# Shaping a minibinder against a bacterial HIT family protein

Target, a bacterial HIT family protein: MHTLVIAKRHVTDYFDLYQPELNAIQSMLKAQREQILAEDPAVRGFNVGINAGTDAGQTIFHVHVHLIPRREYDVADPRGGVRGVIPEKQKY

Starting minibinder, 87 residues: QKSRREIFEEFLAQYPDPEDRKALEETFEIYNLLREVYANEGFFLVTPISDENVEEFEERFGKLSEKHQELFIAMLDFMAEEEKRNQ

Co-folded model of the target and the binder:
């Protein structure tokens, strides 16, 4: 259950969010994580990610945060985690 | 119990300008990629119907003009509130 948290205010850059907005995002992510864990006990891990800038793959110029639930063997080798955004750097 | 289309038509009735109505029809197509939408004061939390819909949602939303993105945000807020009332 891939989740997106999207700002209503037109703010392009995650790094331009105000501190109260950052606090709100964290609260929403925590609540959603707890709901996912309650609904799907196979989920034991999460990736949290932001694409800031087009060179990082940003396609929506309203700030949005990805919450990606992970479960055992959803990929062959999950080690490296977010390094896998550059597939060649996921490896040792 | 109102369908998504019926709720959307209530929102659309607030926009008399044909250009806005056309843009809102396009944004309604994007909304239908989503299974759940929760709204609070400053944020939406959305779950697309499938992982393939995540990519399509991002692509289609990202291609909207700034004006049309703001129309989508307004529609999403209305739809989320009314769909809660239907539960």
């Amino acid at each position: 259950m891939h989740t997106l948290v999207i700002a209503k205010r037109h703010v392009t850059d995650y790094f331009d969010l105000y501190q109260p907005e950052l606090n709100a995002i964290q609260s929403m992510l925590k609540a959603q994580r707890e709901q996912i864990l309650a609904e799907d006990p196979a989920v034991r891990g999460f990736n949290v990610g932001i694409n800031a800038g087009t060179d990082a793959g940003q396609t929506i110029f309203h700030v949005h945060v990805h919450l990606i639930p992970r479960r055992e063997y959803d990929v062959a080798d999950p080690r490296g985690g977010v390094r896998g955004v550059i597939p060649e750097k996921q490896k040792y | 119990q109102k369908s998504r289309r019926e709720i959307f038509e209530e929102f659309l009735a607030q926009y008399p300008d044909p250009e806005d109505r056309k843009a809102l029809e396009e944004t309604f197509e994007i909304y239908n990629l989503l299974r759940e939408v929760y709204a609070n004061e400053g944020f939406f939390l959305v779950t697309p119907i499938s992982d393939e819909n995540v990519e399509e949602f991002e692509e289609r939303f990202g291609k909207l003009s700034e004006k049309h993105q703001e129309l989508f945000i307004a529609m999403l807020d209305f739809m989320a509130e009314e769909e809660k009332r239907n539960q």

The binder's second strand initially paired with the target's Leu4–Ile6 strand, with binder Phe43 and Leu45 reaching toward the helix bearing target Met28. Two binder helices met target Ile60, Lys8 and several histidines. All structures and outcomes here were computed, not measured.

## 1. Positions 41 and 42

Methionine in place of Glu41, with arginine in place of Gly42, left predicted affinity about unchanged. The binder shifted, and its Met41 and Phe43 took over the backbone hydrogen bonds to target Lys8 from positions 40 and 42. Neither mutation was kept.

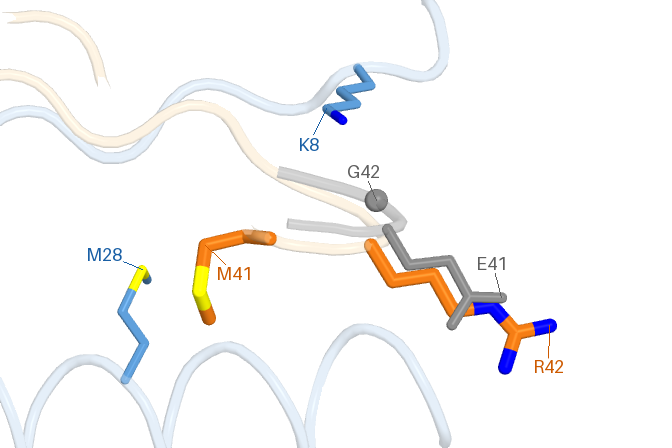
Met41 and Arg42 near target Lys8 and Met28, with old side chains gray, new ones orange and target residues blue. The close-ups each come from a single predicted structure, whose polar contacts are dashed; the description keeps to bonds found in a majority of the models.

## 2. Positions 42 and 43

Aspartate in place of Gly42, with methionine in place of Phe43, looked like an upgrade in modelled binding. The binder slid: its Met43 bonded to target Lys8's backbone, and its Phe44 settled against target Val5, Ile6 and Ala7. Both mutations were kept, though their contributions could not be separated.

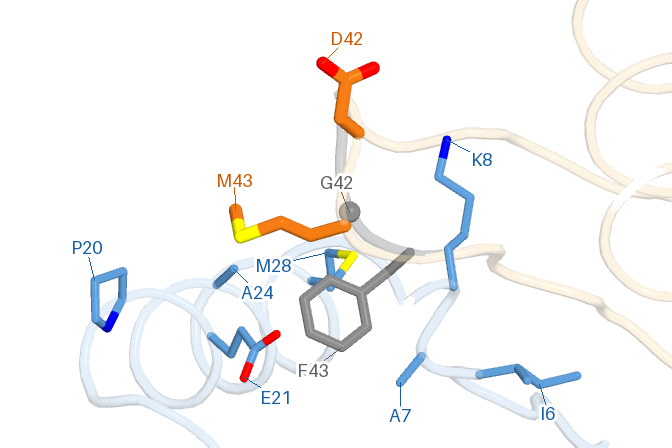
Asp42 and Met43 near target Lys8, Glu21 and Met28.

## 3. Position 49

Phenylalanine in place of Ile49 lowered predicted affinity. This loop residue retained its backbone bond to target His2, but its side chain moved from His2 to Leu4, perhaps a poorer fit for a bulky ring.

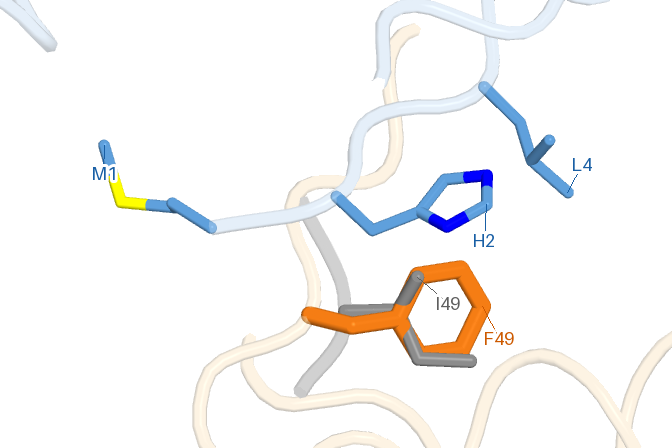
Phe49 near target Met1, His2 and Leu4.

## 4. Positions 38 and 42

Histidine in place of Tyr38, with glutamate in place of Asp42, fell behind the best design so far in computed affinity. Only faint contacts with target Gln35 and Lys8 disappeared, which hardly explained the decline.

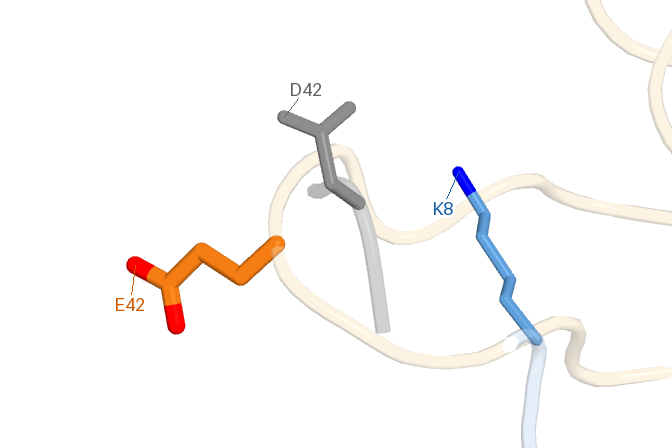
Glu42 with target Lys8.

## 5. Positions 46 and 70

Isoleucine in place of Val46, with alanine in place of Glu70, was predicted to weaken binding. Position 46 still touched target Met28, but alanine could not make the helical glutamate's hydrogen bonds to target His10 and His62, a plausible cost.

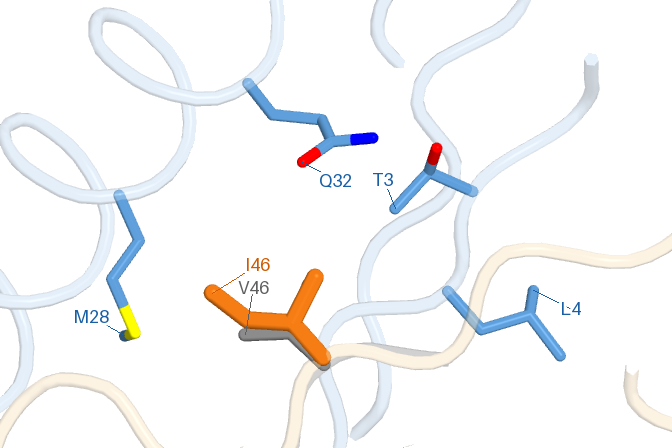
Ile46 near target Thr3, Leu4, Met28 and Gln32.

## 6. Positions 48 and 70

Phenylalanine in place of Pro48, with aspartate in place of Glu70, improved modelled binding, and both were kept. Position 48 exchanged target Met1 for hydrophobic Leu4, while the shorter acid preserved both histidine hydrogen bonds. Binder Asn40 and Asp42 also restored the original backbone bonds to target Lys8. Either mutation could have been responsible.

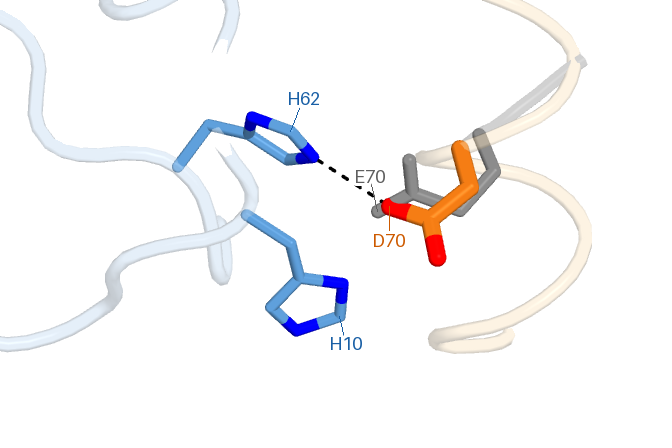
Asp70 with target His10 and His62.

## 7. Position 58

Methionine in place of Glu58 kept predicted affinity level and was not retained. On the binder's third helix, hydrogen bonds to target His64 and His66 gave way to packing against them and Ile60, apparently an even trade.

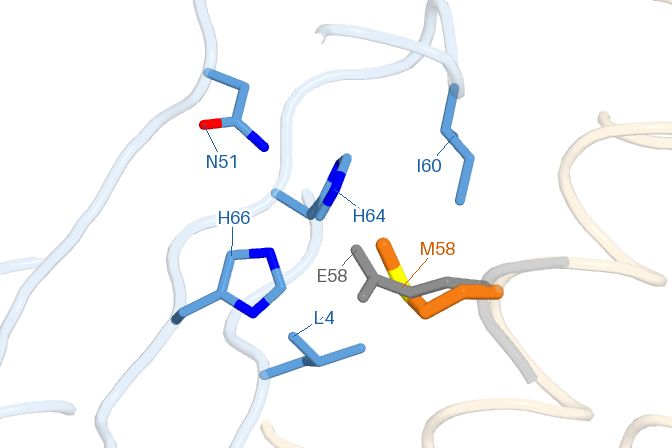
Met58 near target Ile60, His64 and His66.

## 8. Positions 42 and 44

Glutamate in place of Asp42, with valine in place of Phe44, came out even with the best design so far in computed affinity. Their backbone bonds to target Lys8 and Ile6 survived, as suits interactions needing no particular side chain. Neither was kept.

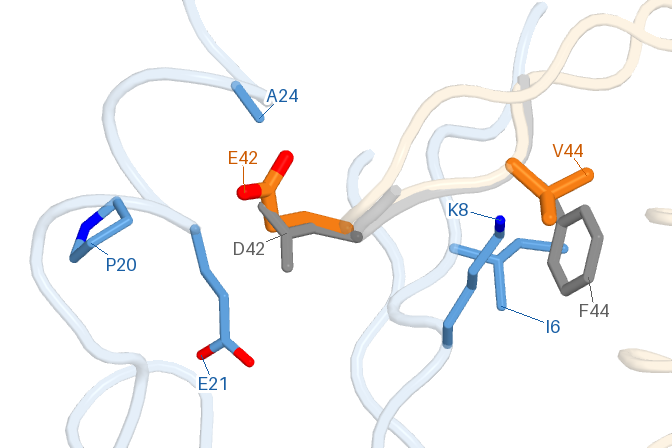
Glu42 and Val44 near target Ile6, Lys8, Glu21 and Ala24.

## 9. Positions 40 and 45

Glutamate in place of Asn40, with asparagine in place of Leu45, was predicted to weaken binding. Position 40 kept its contacts. Asn45 hydrogen-bonded to target Gln32 but lost Thr3 and Val5, suggesting that a polar group filled this largely hydrophobic patch poorly.

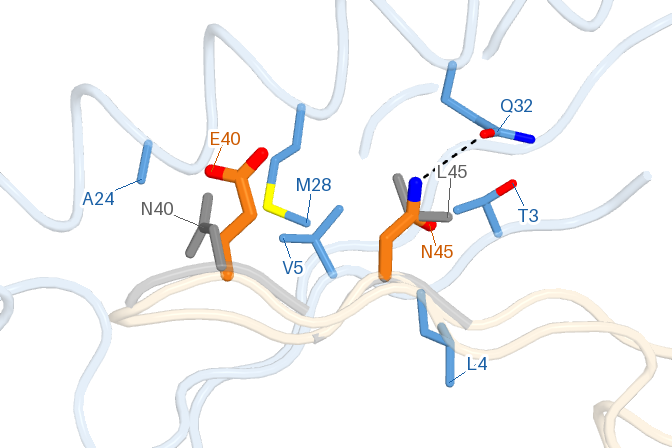
Glu40 and Asn45 near target Thr3, Val5, Met28 and Gln32.

## 10. Positions 41 and 70

Asparagine in place of both Glu41 and Asp70 made little difference to modelled binding and was not kept. Position 41 still only brushed target Lys8. Position 70 lost its bonds to target His10 and His62, perhaps offset by new packing elsewhere.

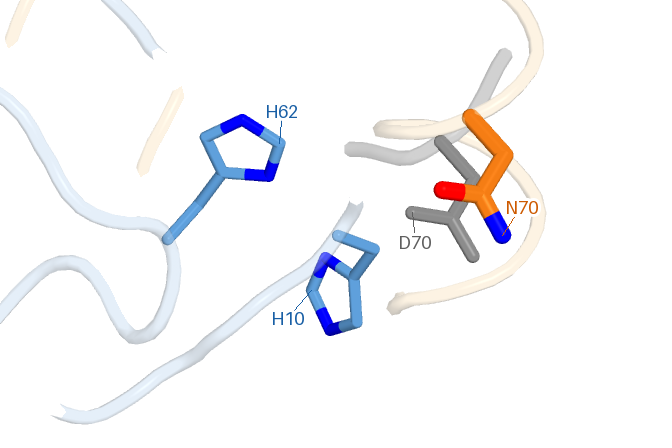
Asn70 with target His10 and His62.

## 11. Position 46

Histidine in place of Val46 lowered predicted affinity. The strand slipped, so position 46 paired with target Ile6 instead of Leu4, and binder Asn40 and Asp42 lost their bonds to target Lys8. The polar ring may have fitted badly where valine had covered Leu4 and Ile6.

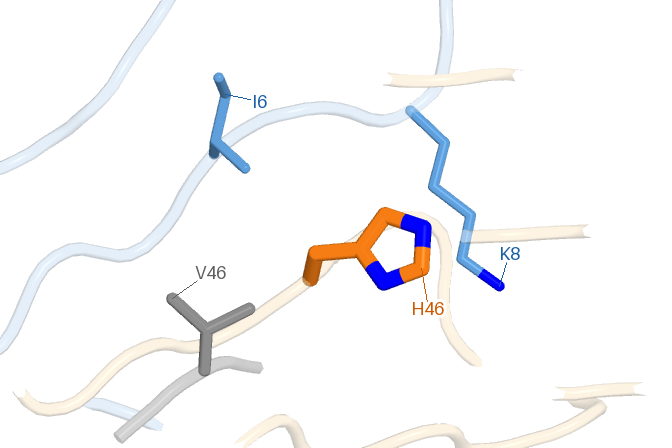
His46 near target Ile6 and Lys8, with the old binder laid onto the new pose.

## 12. Positions 44 and 62

Valine in place of Phe44, with threonine in place of Gly62, matched the best design so far in computed affinity. Valine again preserved the contacts with target Ile6 and Lys8. Binder Thr62 gained a hydrogen bond to target Thr59 while binder Gln69 lost one. Neither mutation was kept.

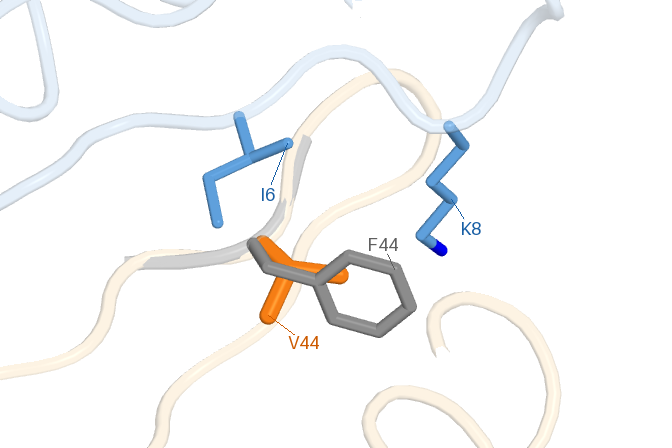
Val44 with target Ile6 and Lys8.

## 13. Positions 43 and 46

Isoleucine in place of Met43, with tyrosine in place of Val46, was predicted to weaken binding sharply. The branched isoleucine gained target Ile6 and Ala24 but lost Ala7, Glu21 and Ile25; tyrosine stopped packing against target Leu4. Either change of shape could have spoiled the strand's fit.

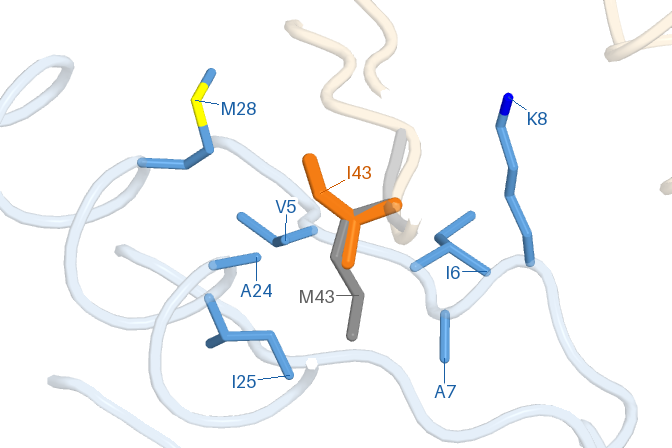
Ile43 near target Val5, Ile6, Ala24, Ile25 and Met28.

## 14. Position 69

Leucine in place of Gln69 looked neutral for modelled binding and was not kept. This helical position traded hydrogen bonds to the backbone of target Thr59 and Phe61 for packing against His10 and His62, which apparently compensated.

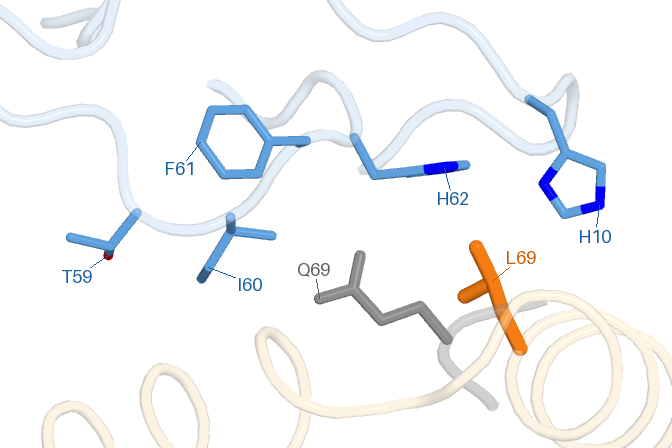
Leu69 near target His10, Thr59, Phe61 and His62.

## 15. Positions 46 and 61

Isoleucine in place of Val46, with tyrosine in place of Phe61, lowered predicted affinity. Both retained their contacts, and the tyrosine added a hydrogen bond to target His62. Binder Gln69 lost its hold on target Thr59, but that also happened in neutral steps, so the cause remained unclear.

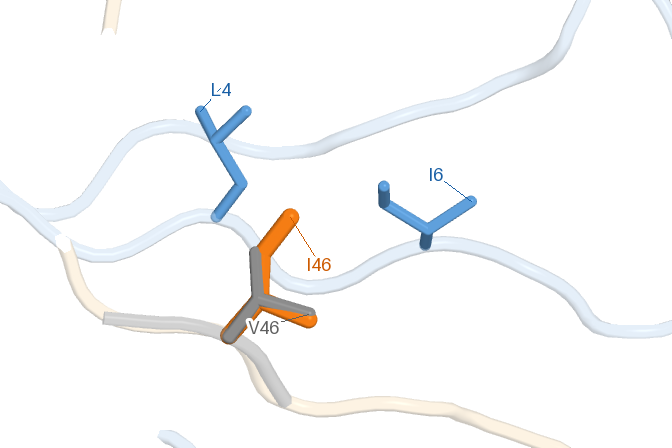
Ile46 with target Leu4 and Ile6.

## 16. Position 36

Tyrosine in place of Glu36 surpassed the best design so far in computed affinity and was kept. This first-strand position went from no stable contact to merely grazing target Gln32, so the benefit was probably indirect. Binder Met43 and Phe44 gained packing against target Ile6, although Val46 lost its own against Leu4 and Ile6.

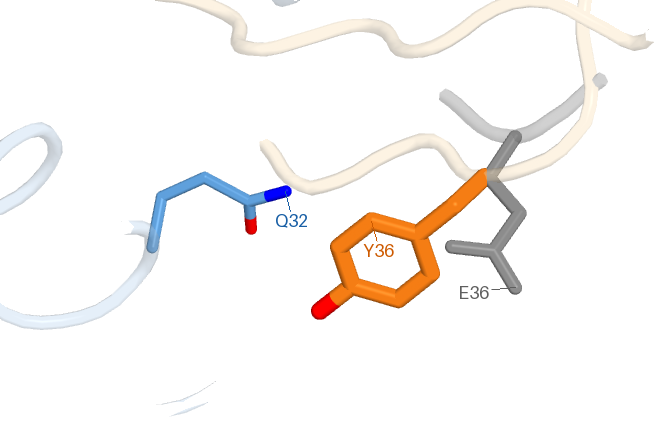
Tyr36 with target Gln32.

## 17. Position 42

Glycine in place of Asp42 was predicted to weaken binding greatly. Its backbone bond to target Lys8 remained, but packing against Glu21 vanished, as did binder Asn40's bond to Lys8. Despite lying near another acid, aspartate may have steadied a loop that glycine left too flexible.

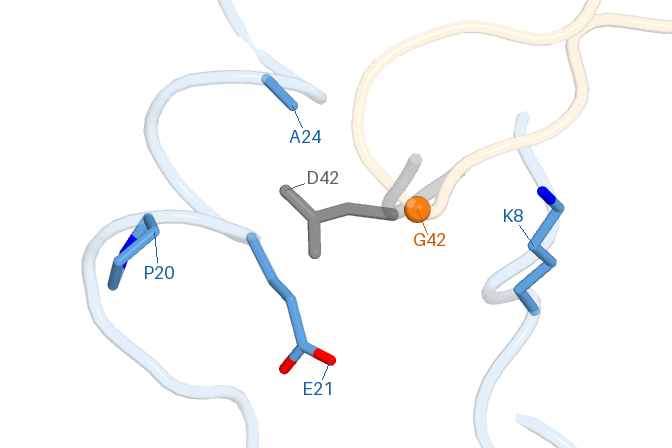
Gly42 near target Lys8, Pro20, Glu21 and Ala24.

## 18. Position 70

Lysine in place of Asp70 was a downgrade in modelled binding. It still touched target His10 but lost the hydrogen bond. Since asparagine had lost that bond without a net penalty in step 10, lysine's positive charge or length may also have mattered.

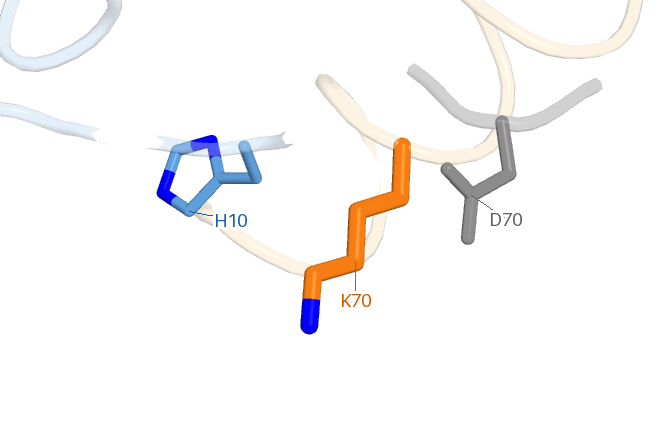
Lys70 with target His10.

## What this target wants from a binder

The best design came from step 16. It carried Tyr36, Asp42, Met43, Phe48 and Asp70, and its predicted binding was far better than the starting design's.

Final sequence: QKSRREIFEEFLAQYPDPEDRKALEETFEIYNLLRYVYANEDMFLVTFISDENVEEFEERFGKLSEKHQDLFIAMLDFMAEEEKRNQ

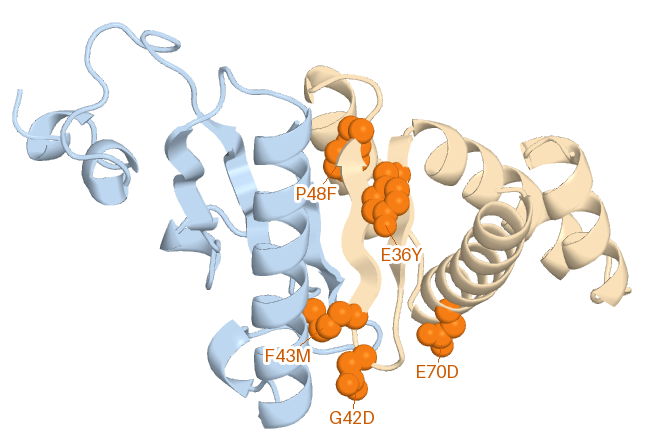
The final complex, with the target pale blue, the binder pale orange and side chains differing from the start as orange spheres.

The predictions favored a binder strand paired with target Leu4 and Ile6, preceded by a loop bonded to Lys8's backbone. Hydrophobic side chains lined this strand: binder Met43 and Leu45 against target Val5 and Met28, and Phe48 against Leu4. Valine remained the choice at position 46, since every variant replacing it fared worse, though only histidine was tested alone.

They also favored tyrosine at binder position 36, an acid at 42, and aspartate at 70 facing target His10. Binder Phe57 against target Leu4 and Ile6, and binder Asp77's salt bridge to target Lys8, featured in both the starting and final designs but were never varied. Positions 44, 58 and 69 tolerated the hydrophobic replacements tried.

The predictions argued against glycine at binder position 42, histidine at 46, phenylalanine at 49 and lysine at 70 and, less certainly, against a polar residue at 45 or combining Ile43 with Tyr46.